What does an antibody meet when it settles on this target? It covers a patch built from helices, strands and the loops between them, where greasy and aromatic side chains sit among acidic ones and stretches of exposed backbone. The target is CdiI, a ribonuclease toxin immunity protein from Eubacteriales, and the binder is an antibody Fv. Every structure and every outcome here is computed by a structure prediction model; no assay has measured any of it.

The target sequence: MRVSEEKEKYLKLYFEYICFLGELEIGAVKQMAQSKGQGAEYISCSFDPEDEDYKEGYVTLLFWKPADDEDTMIFIENSLFYERLLEVCNAHITKNSNDKELLDGYLNQIKKDLKIS

The starting binder, heavy chain and light chain: VH: QVQLPESGPRLVKPSETLSLTCSVSGEESVKVLWSITWIRQHPGKGLEWIGNIDMTGTADYSPSLKTRLTISIDTSKNQFYLRLNSATAADTAVYYCARARHQYTFSGTYYFAIVVWGQGTTVTVSS VL: DIVMTQSPLSLPVTPGEPASISCRSSQSLLSSNGTNKLDWYLQKPGQSPQLLIYLASKRFSGVPDRFSGSGSGTYFTLKISRVEAEDVGVYYCMQTYQFPYTFGQGTKVEIK

Folding the sequences together gives this model.
Amino acid sequence: MRVSEEKEKYLKLYFEYICFLGELEIGAVKQMAQSKGQGAEYISCSFDPEDEDYKEGYVTLLFWKPADDEDTMIFIENSLFYERLLEVCNAHITKNSNDKELLDGYLNQIKKDLKIS
Amino acid sequence: QVQLPESGPRLVKPSETLSLTCSVSGEESVKVLWSITWIRQHPGKGLEWIGNIDMTGTADYSPSLKTRLTISIDTSKNQFYLRLNSATAADTAVYYCARARHQYTFSGTYYFAIVVWGQGTTVTVSS
Amino acid sequence: DIVMTQSPLSLPVTPGEPASISCRSSQSLLSSNGTNKLDWYLQKPGQSPQLLIYLASKRFSGVPDRFSGSGSGTYFTLKISRVEAEDVGVYYCMQTYQFPYTFGQGTKVEIK
């Protein structure tokens, strides 16, 4: 197993979750920017210092059954999470250029909250 | 690649129970975002939605069939079941199971689309 | 139940020509967040249906760009800019606004 294979698996699952049929849910990115996290009943991300599962420098991904075979908590480095979020958002913007200003605003707030220079 | 073979008896006598199994195989990325949808197509006619079931076992039924219909799941086997009691000739159709993608938006709006259809199985209700 | 009415029911076409299919719903399919809960499916001869368009106007992955969807509220249109021989089959609209989900009666597209 490569060092990042587990992280890659769960990053892929999370980012697939915030898309509907391959199309990014902009509201998920908005919620991340507003609440330092985003999720539904079985899948979430969080980087809110007030959350019980917070780990400084990391985004916490949570997968509850049946989203995964086991209840799973994964810590993703802030920079890695942001890199993948940026890739997904930029892919969306390429096909939907009218969303650029809105998504860039959310991304800037998230970058600030993740303390990425 | 997701595959959804349907199986069960192809001939059902009137008043008996129509029973079908949908076996789902292939990689599933995020299980909570998908459900199994049953659709039927009567001879020479269009498509009729019958019901859905999600991975938690929550089912929704077409009101016209609700009193006779049960949709269920065995998550350990990735198998989905359809039972339609008191069959009549009007239940003769091709029955499809299909994978649907569904998701609530953060404003609470529910999205739903049928992404992958099984091959279909013909069930004839006849004496 | 929401009644979905397609027009025409039969559409003979000449390859290379445009085609247009309409779908009318008995009530609005526009949700409070501004999305229209209307999908389009194609059932080619001898095959299971396949998704073409979702949310009235979004092409599903792998669907050629000659297919486009438009409309809002109670009236929706599927257009094929240049019909190809592989586009024959029965086209269905489907509302996903409320249970029971309902399909239009189908539009059979065939080559003249």

Residues are numbered sequentially along each chain. In the starting model, heavy-chain Val30, Val32 and Leu33 lie against target residues including Leu13, Ile43 and Tyr17. The third heavy-chain loop, from Arg101 to Val115, does much of the remaining work, and light-chain Tyr54 covers target Phe20 and Leu21. This design is the first template.

Please excuse the basic question, but what do heavy-chain R101W and light-chain Y54W do to affinity for the target? In the template, the Arg101 side chain hydrogen-bonds to the backbone of target Glu16 and Cys19 and packs against Phe20 and Leu21. Light-chain Tyr54 packs on the same Phe20 and Leu21.

Result: together they are predicted to reduce it, so the template stays. Heavy-chain Trp101 keeps the packing but loses both hydrogen bonds, while light-chain Trp54 adds contact with target Glu23. Perhaps extra aromatic surface does not repay the lost polar contacts, though the pair is not separated.

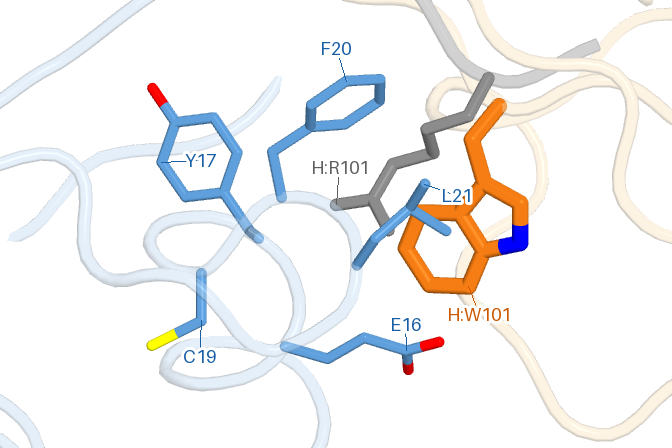
Heavy-chain R101W beside target Glu16, Tyr17, Cys19, Phe20 and Leu21, with the old side chain gray, the new one orange and the target's residues blue. Throughout, dashed lines are the polar contacts of just the one model drawn; the description keeps to bonds found in a majority of the models.

Does heavy-chain F106L/Y111F hurt the binder's binding? Phe106 reaches target Gly27, Ala28, Gln31 and Gln38; Tyr111 packs on target Phe20.

Result: yes, by a wide margin in the prediction, and the template is kept. The model no longer places the binder reliably, so there are no new contacts to read. Leucine is smaller than phenylalanine and has no aromatic ring, which may leave the Phe106 site poorly filled, but this round cannot divide the blame.

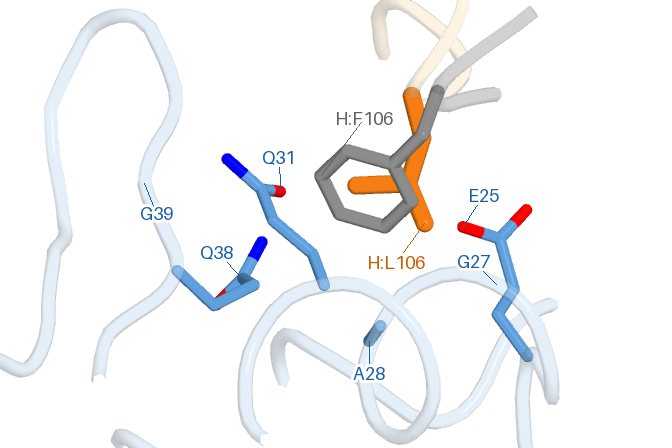
Heavy-chain F106L with target Glu25, Gly27, Ala28, Gln31, Gln38 and Gly39.

Does heavy-chain H102F/Q103L strengthen or weaken the complex with the target? His102 only grazes target Phe20. The Gln103 side chain hydrogen-bonds to the backbone of target Tyr17 and also packs on Phe20.

Result: the mutations are expected to weaken it greatly, and the template does not change. Again the model finds no dependable placement. One likely factor is that leucine, being nonpolar, cannot replace glutamine's hydrogen bond; the part played by Phe102 remains unknown.

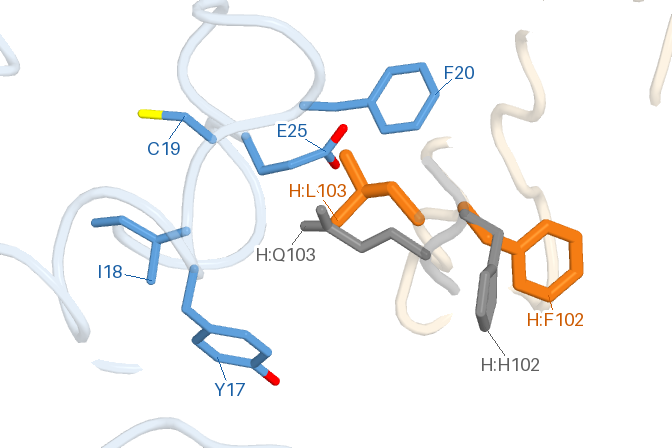
Heavy-chain Q103L and H102F, laid onto the earlier design's pose, near target Tyr17, Ile18, Cys19, Phe20 and Glu25.

What do heavy-chain H102G and light-chain L30V do to affinity? His102 has its slight touch on target Phe20, and light-chain Leu30 has no steady contact with the target.

Result: they are predicted to reduce it severely, so the template carries on unchanged. No trustworthy pose emerges. Such minor contacts do not explain so large a drop, and the two mutations are not tested apart.

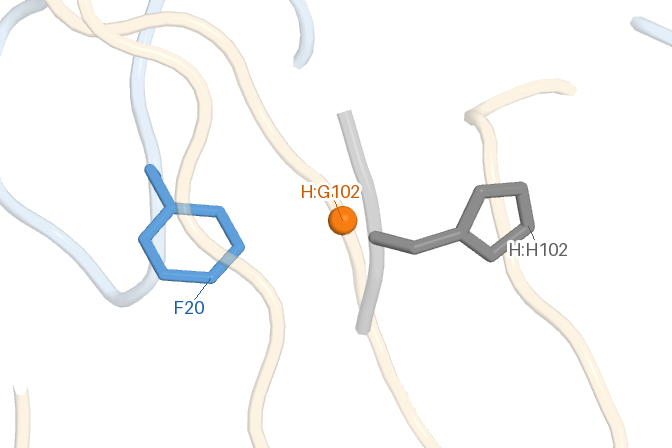
Heavy-chain H102G, laid onto the earlier design's pose, near target Phe20.

Does heavy-chain V32Y/R101Y hurt binding? Val32 nestles against target Tyr42, Ile43, Pro66 and Ala67. Arg101 holds the backbone of target Glu16 and Cys19 and packs on Phe20 and Leu21.

Result: yes, the model predicts weaker binding, and the template stands. Tyr32 keeps all of valine's neighbors. Tyr101 keeps the hydrogen bond to the backbone of Glu16 but loses the one to Cys19, while heavy-chain Tyr111 gains one to target Glu25. The lost bond may contribute, as may the bulk of Tyr32.

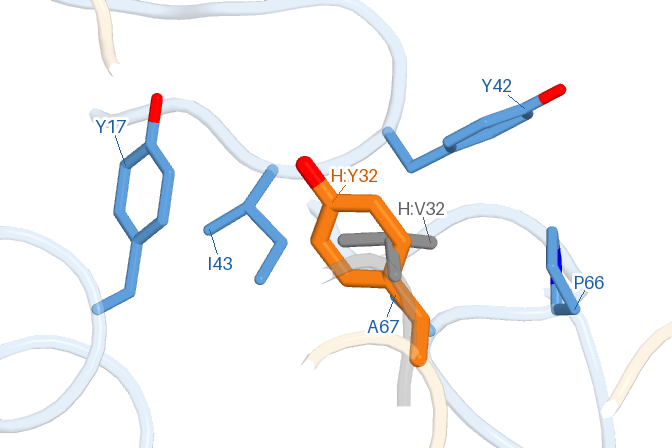
Heavy-chain V32Y with target Tyr17, Tyr42, Ile43, Pro66 and Ala67.

Does heavy-chain Y111R/F112Y strengthen or weaken the complex? Tyr111 packs on target Phe20, and Phe112 just brushes the same residue.

Result: neither, according to the prediction; the template is retained. Arg111 still packs on Phe20 and adds a salt bridge to target Glu25, a natural match of opposite charges. Elsewhere, heavy-chain Gln103 loses its packing on Phe20 and Thr56 its packing on Tyr42, which may offset the gain.

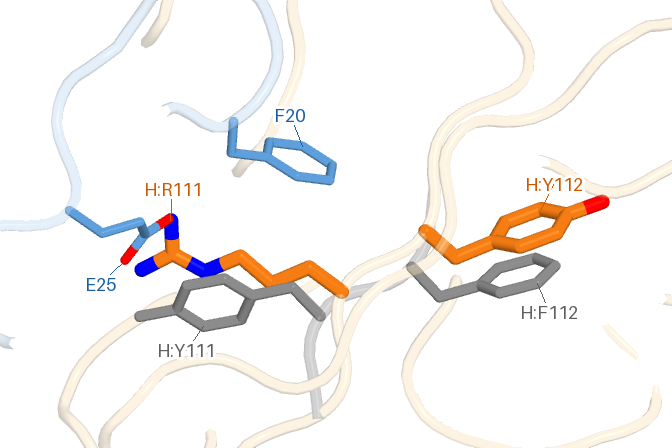
Heavy-chain Y111R and F112Y with target Phe20 and Glu25.

And what does heavy-chain Y111A, on its own, do to affinity? The tyrosine being removed packs on target Phe20.

Result: it leaves predicted affinity about where it was, and the template remains. Even the small Ala111 still touches Phe20, which suggests that this site does not depend on a large side chain. It also makes Y111F a less likely main cause of the earlier collapse alongside F106L.

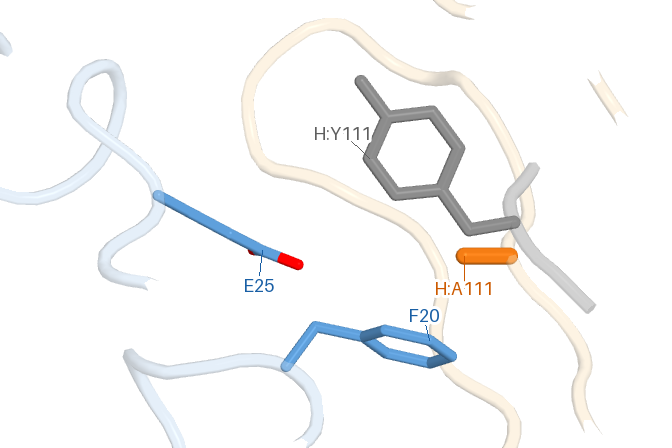
Heavy-chain Y111A with target Phe20 and Glu25.

Does heavy-chain R101E hurt the binder's binding? This replaces a positive charge with a negative one, at the residue that hydrogen-bonds to the backbone of target Glu16 and Cys19.

Result: no, predicted binding is essentially unchanged, and the template stays in place. Glu101 loses both hydrogen bonds but keeps its packing on Phe20 and Leu21. Heavy-chain Gln103 now hydrogen-bonds to the backbone of Cys19, which may compensate. Losing arginine's bonds is therefore not enough, by itself, to explain the earlier declines.

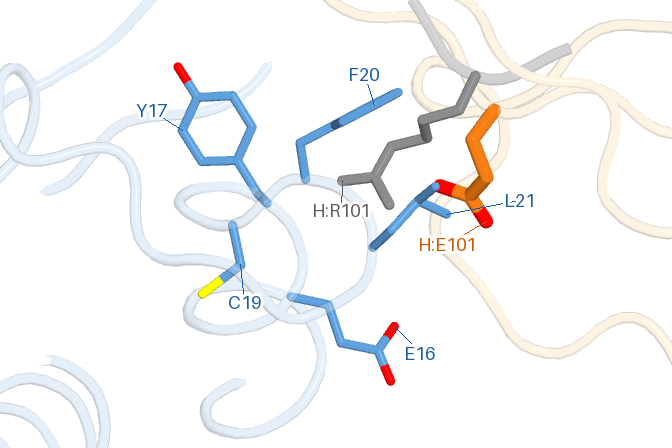
Heavy-chain R101E with target Glu16, Tyr17, Cys19, Phe20 and Leu21.

Does heavy-chain S29G/V30L strengthen or weaken the complex? Ser29 hydrogen-bonds to target Glu16, and Val30 packs on target Leu13 and Ile43.

Result: the pair is predicted to strengthen it, and this design becomes the new template. Gly29 gives up the hydrogen bond and only skims Leu13 and Glu16. Leu30 keeps valine's contacts and adds target Phe63, so a larger greasy side chain plausibly suits this greasy pocket. Heavy-chain Phe106 also gains contact with Tyr17. The two mutations are not separated.

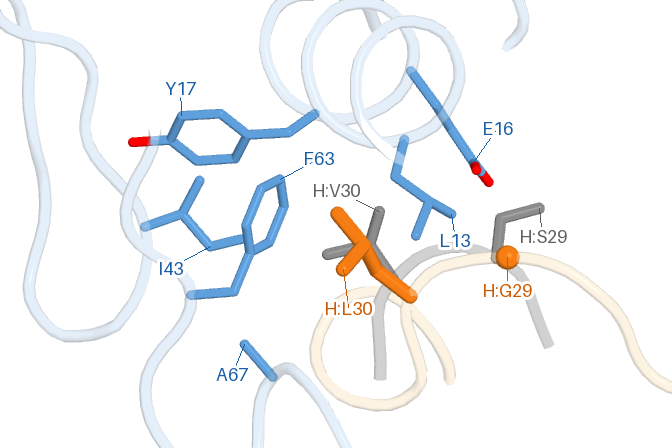
Heavy-chain V30L and S29G with target Leu13, Glu16, Tyr17, Ile43, Phe63 and Ala67.

What does heavy-chain F106Y do to affinity? In the new template, Phe106 packs on target Tyr17, Ile18, Glu25, Gly27, Ala28 and Gln38.

Result: it is expected to leave affinity much the same, so the template holds. Yet Tyr106 makes only light contact with Gln31 and Gln38. Such a loss would suggest a decline, and the contacts do not explain why none is predicted. Tyrosine does at least preserve the aromatic ring that leucine lacks.

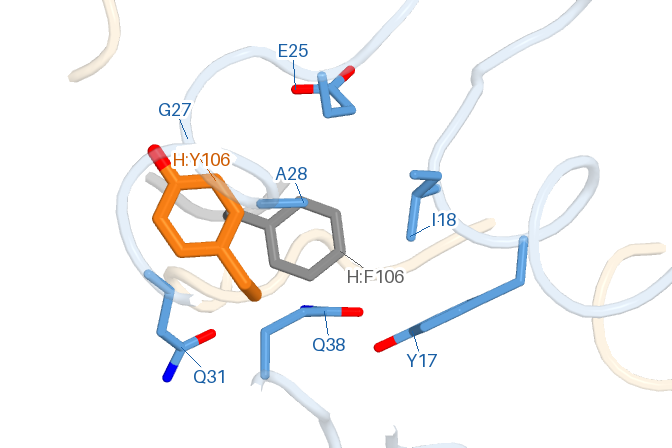
Heavy-chain F106Y with target Tyr17, Ile18, Glu25, Gly27, Ala28, Gln31 and Gln38.

Does light-chain K37L hurt binding? Lys37 has no steady contact with the target.

Result: no, it helps in the prediction, and the mutation joins the template. Leu37 makes no steady contact either. The mutation swaps a charged side chain for a greasy one, but the interface offers no explanation for the gain; any effect must be indirect.

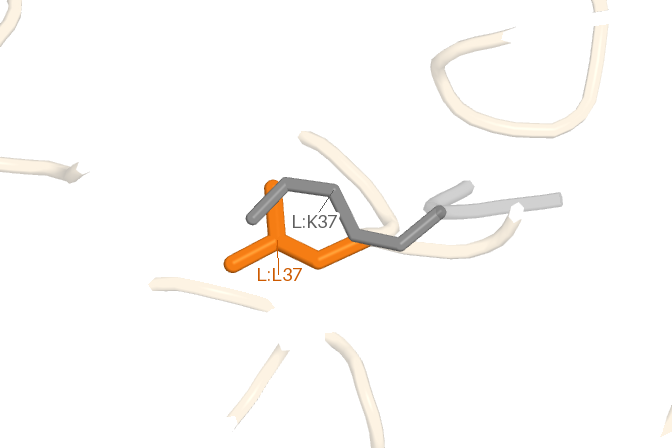
Light-chain K37L, with no target residue close enough to be drawn.

Does heavy-chain T105S strengthen or weaken the complex? Thr105 packs on target Glu25.

Result: neither, as far as the model can tell, and the template is unchanged. Ser105 barely reaches Glu25, as might be expected of a smaller side chain. Nearby, heavy-chain Phe106 exchanges several contacts for Gln31, while Gln103 gains packing on Phe20.

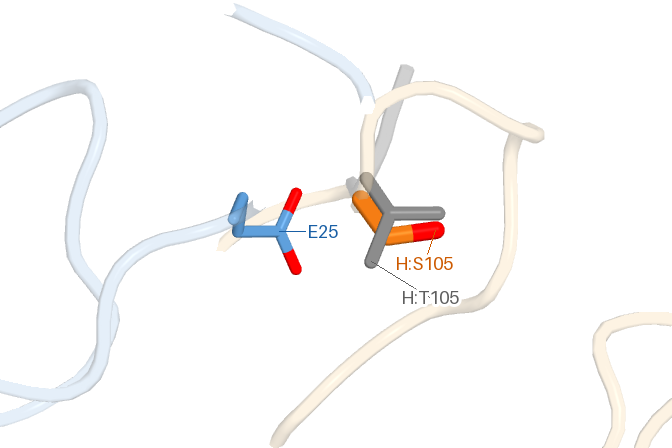
Heavy-chain T105S with target Glu25.

What do heavy-chain L33Y and light-chain Y54R do to affinity? Leu33 packs on target Glu16 and Tyr17. Light-chain Tyr54 packs on Phe20 and Leu21, and its side chain hydrogen-bonds to their backbone.

Result: together they are predicted to reduce it sharply, and the template survives. Heavy-chain Tyr33 gains a hydrogen bond to the backbone of Tyr17 and contact with Ile43. Light-chain Arg54 still packs on Phe20 and Leu21 but loses the hydrogen bonds. That loss may matter, though it seems small for so large a fall, and the mutations remain unseparated.

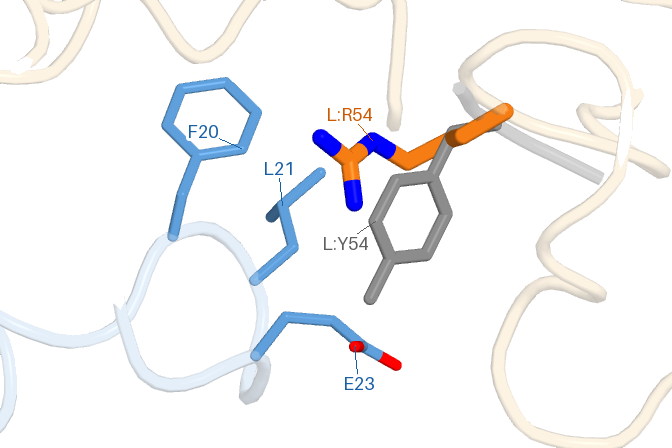
Light-chain Y54R with target Phe20, Leu21 and Glu23.

Does pairing heavy-chain T105S with light-chain N33D hurt binding? Thr105 packs on target Glu25; light-chain Asn33 has no steady target contact.

Result: no, the prediction improves, and the pair enters the template. Ser105 again barely meets Glu25, and Asp33 makes no steady contact. Heavy-chain Gln103 gains packing on Tyr17, but light-chain Lys58 loses its salt bridge with Glu23. Since T105S alone changes little on this same template, the gain seems to need N33D, alone or in combination. The contacts do not show why.

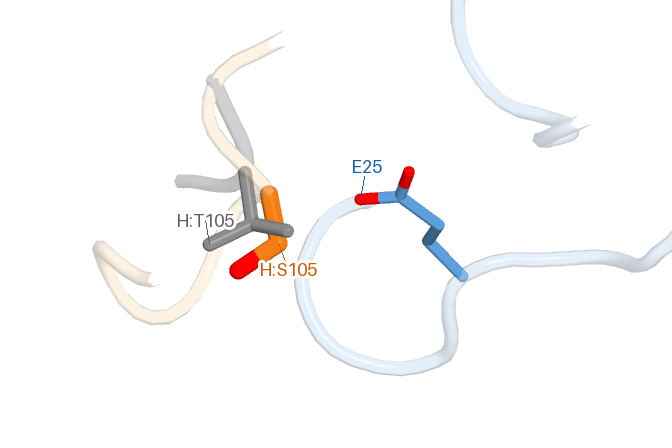
Heavy-chain T105S with target Glu25.

That design is the best overall, predicted to be far better than the start. It carries heavy-chain S29G, V30L and T105S with light-chain N33D and K37L: VH: QVQLPESGPRLVKPSETLSLTCSVSGEEGLKVLWSITWIRQHPGKGLEWIGNIDMTGTADYSPSLKTRLTISIDTSKNQFYLRLNSATAADTAVYYCARARHQYSFSGTYYFAIVVWGQGTTVTVSS VL: DIVMTQSPLSLPVTPGEPASISCRSSQSLLSSDGTNLLDWYLQKPGQSPQLLIYLASKRFSGVPDRFSGSGSGTYFTLKISRVEAEDVGVYYCMQTYQFPYTFGQGTKVEIK

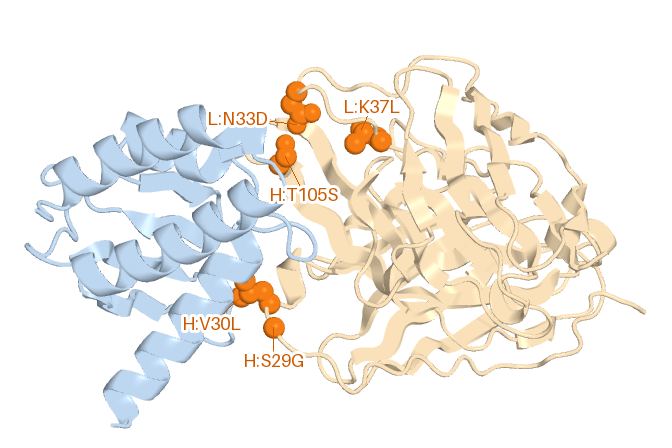
The whole final complex, with the target pale blue, the binder pale orange and the side chains that differ from the start shown as orange spheres.

So what does this target want from a binder? The predictions favor a greasy heavy-chain edge: leucine at 30, with valine at 32 and leucine at 33, against target Leu13, Tyr17, Ile43, Phe63 and Ala67. At heavy-chain 106 they favor an aromatic ring; tyrosine is tolerated, while leucine appears only in a pair that fails badly. Polar Gln103 looks worth keeping for its hydrogen bond to the target backbone, and His102 is best left alone, although both warnings come from paired mutations. Arg101 makes good contacts, yet glutamate is tolerated there; tryptophan and tyrosine fare worse only in company. Heavy-chain 105 and 111 look forgiving. On the light chain, Tyr54 is the safer choice over Phe20 and Leu21, since both pairs that replace it lose ground. Finally, light-chain 33 and 37 show that predicted gains can arise away from the interface, where contacts alone give no guidance.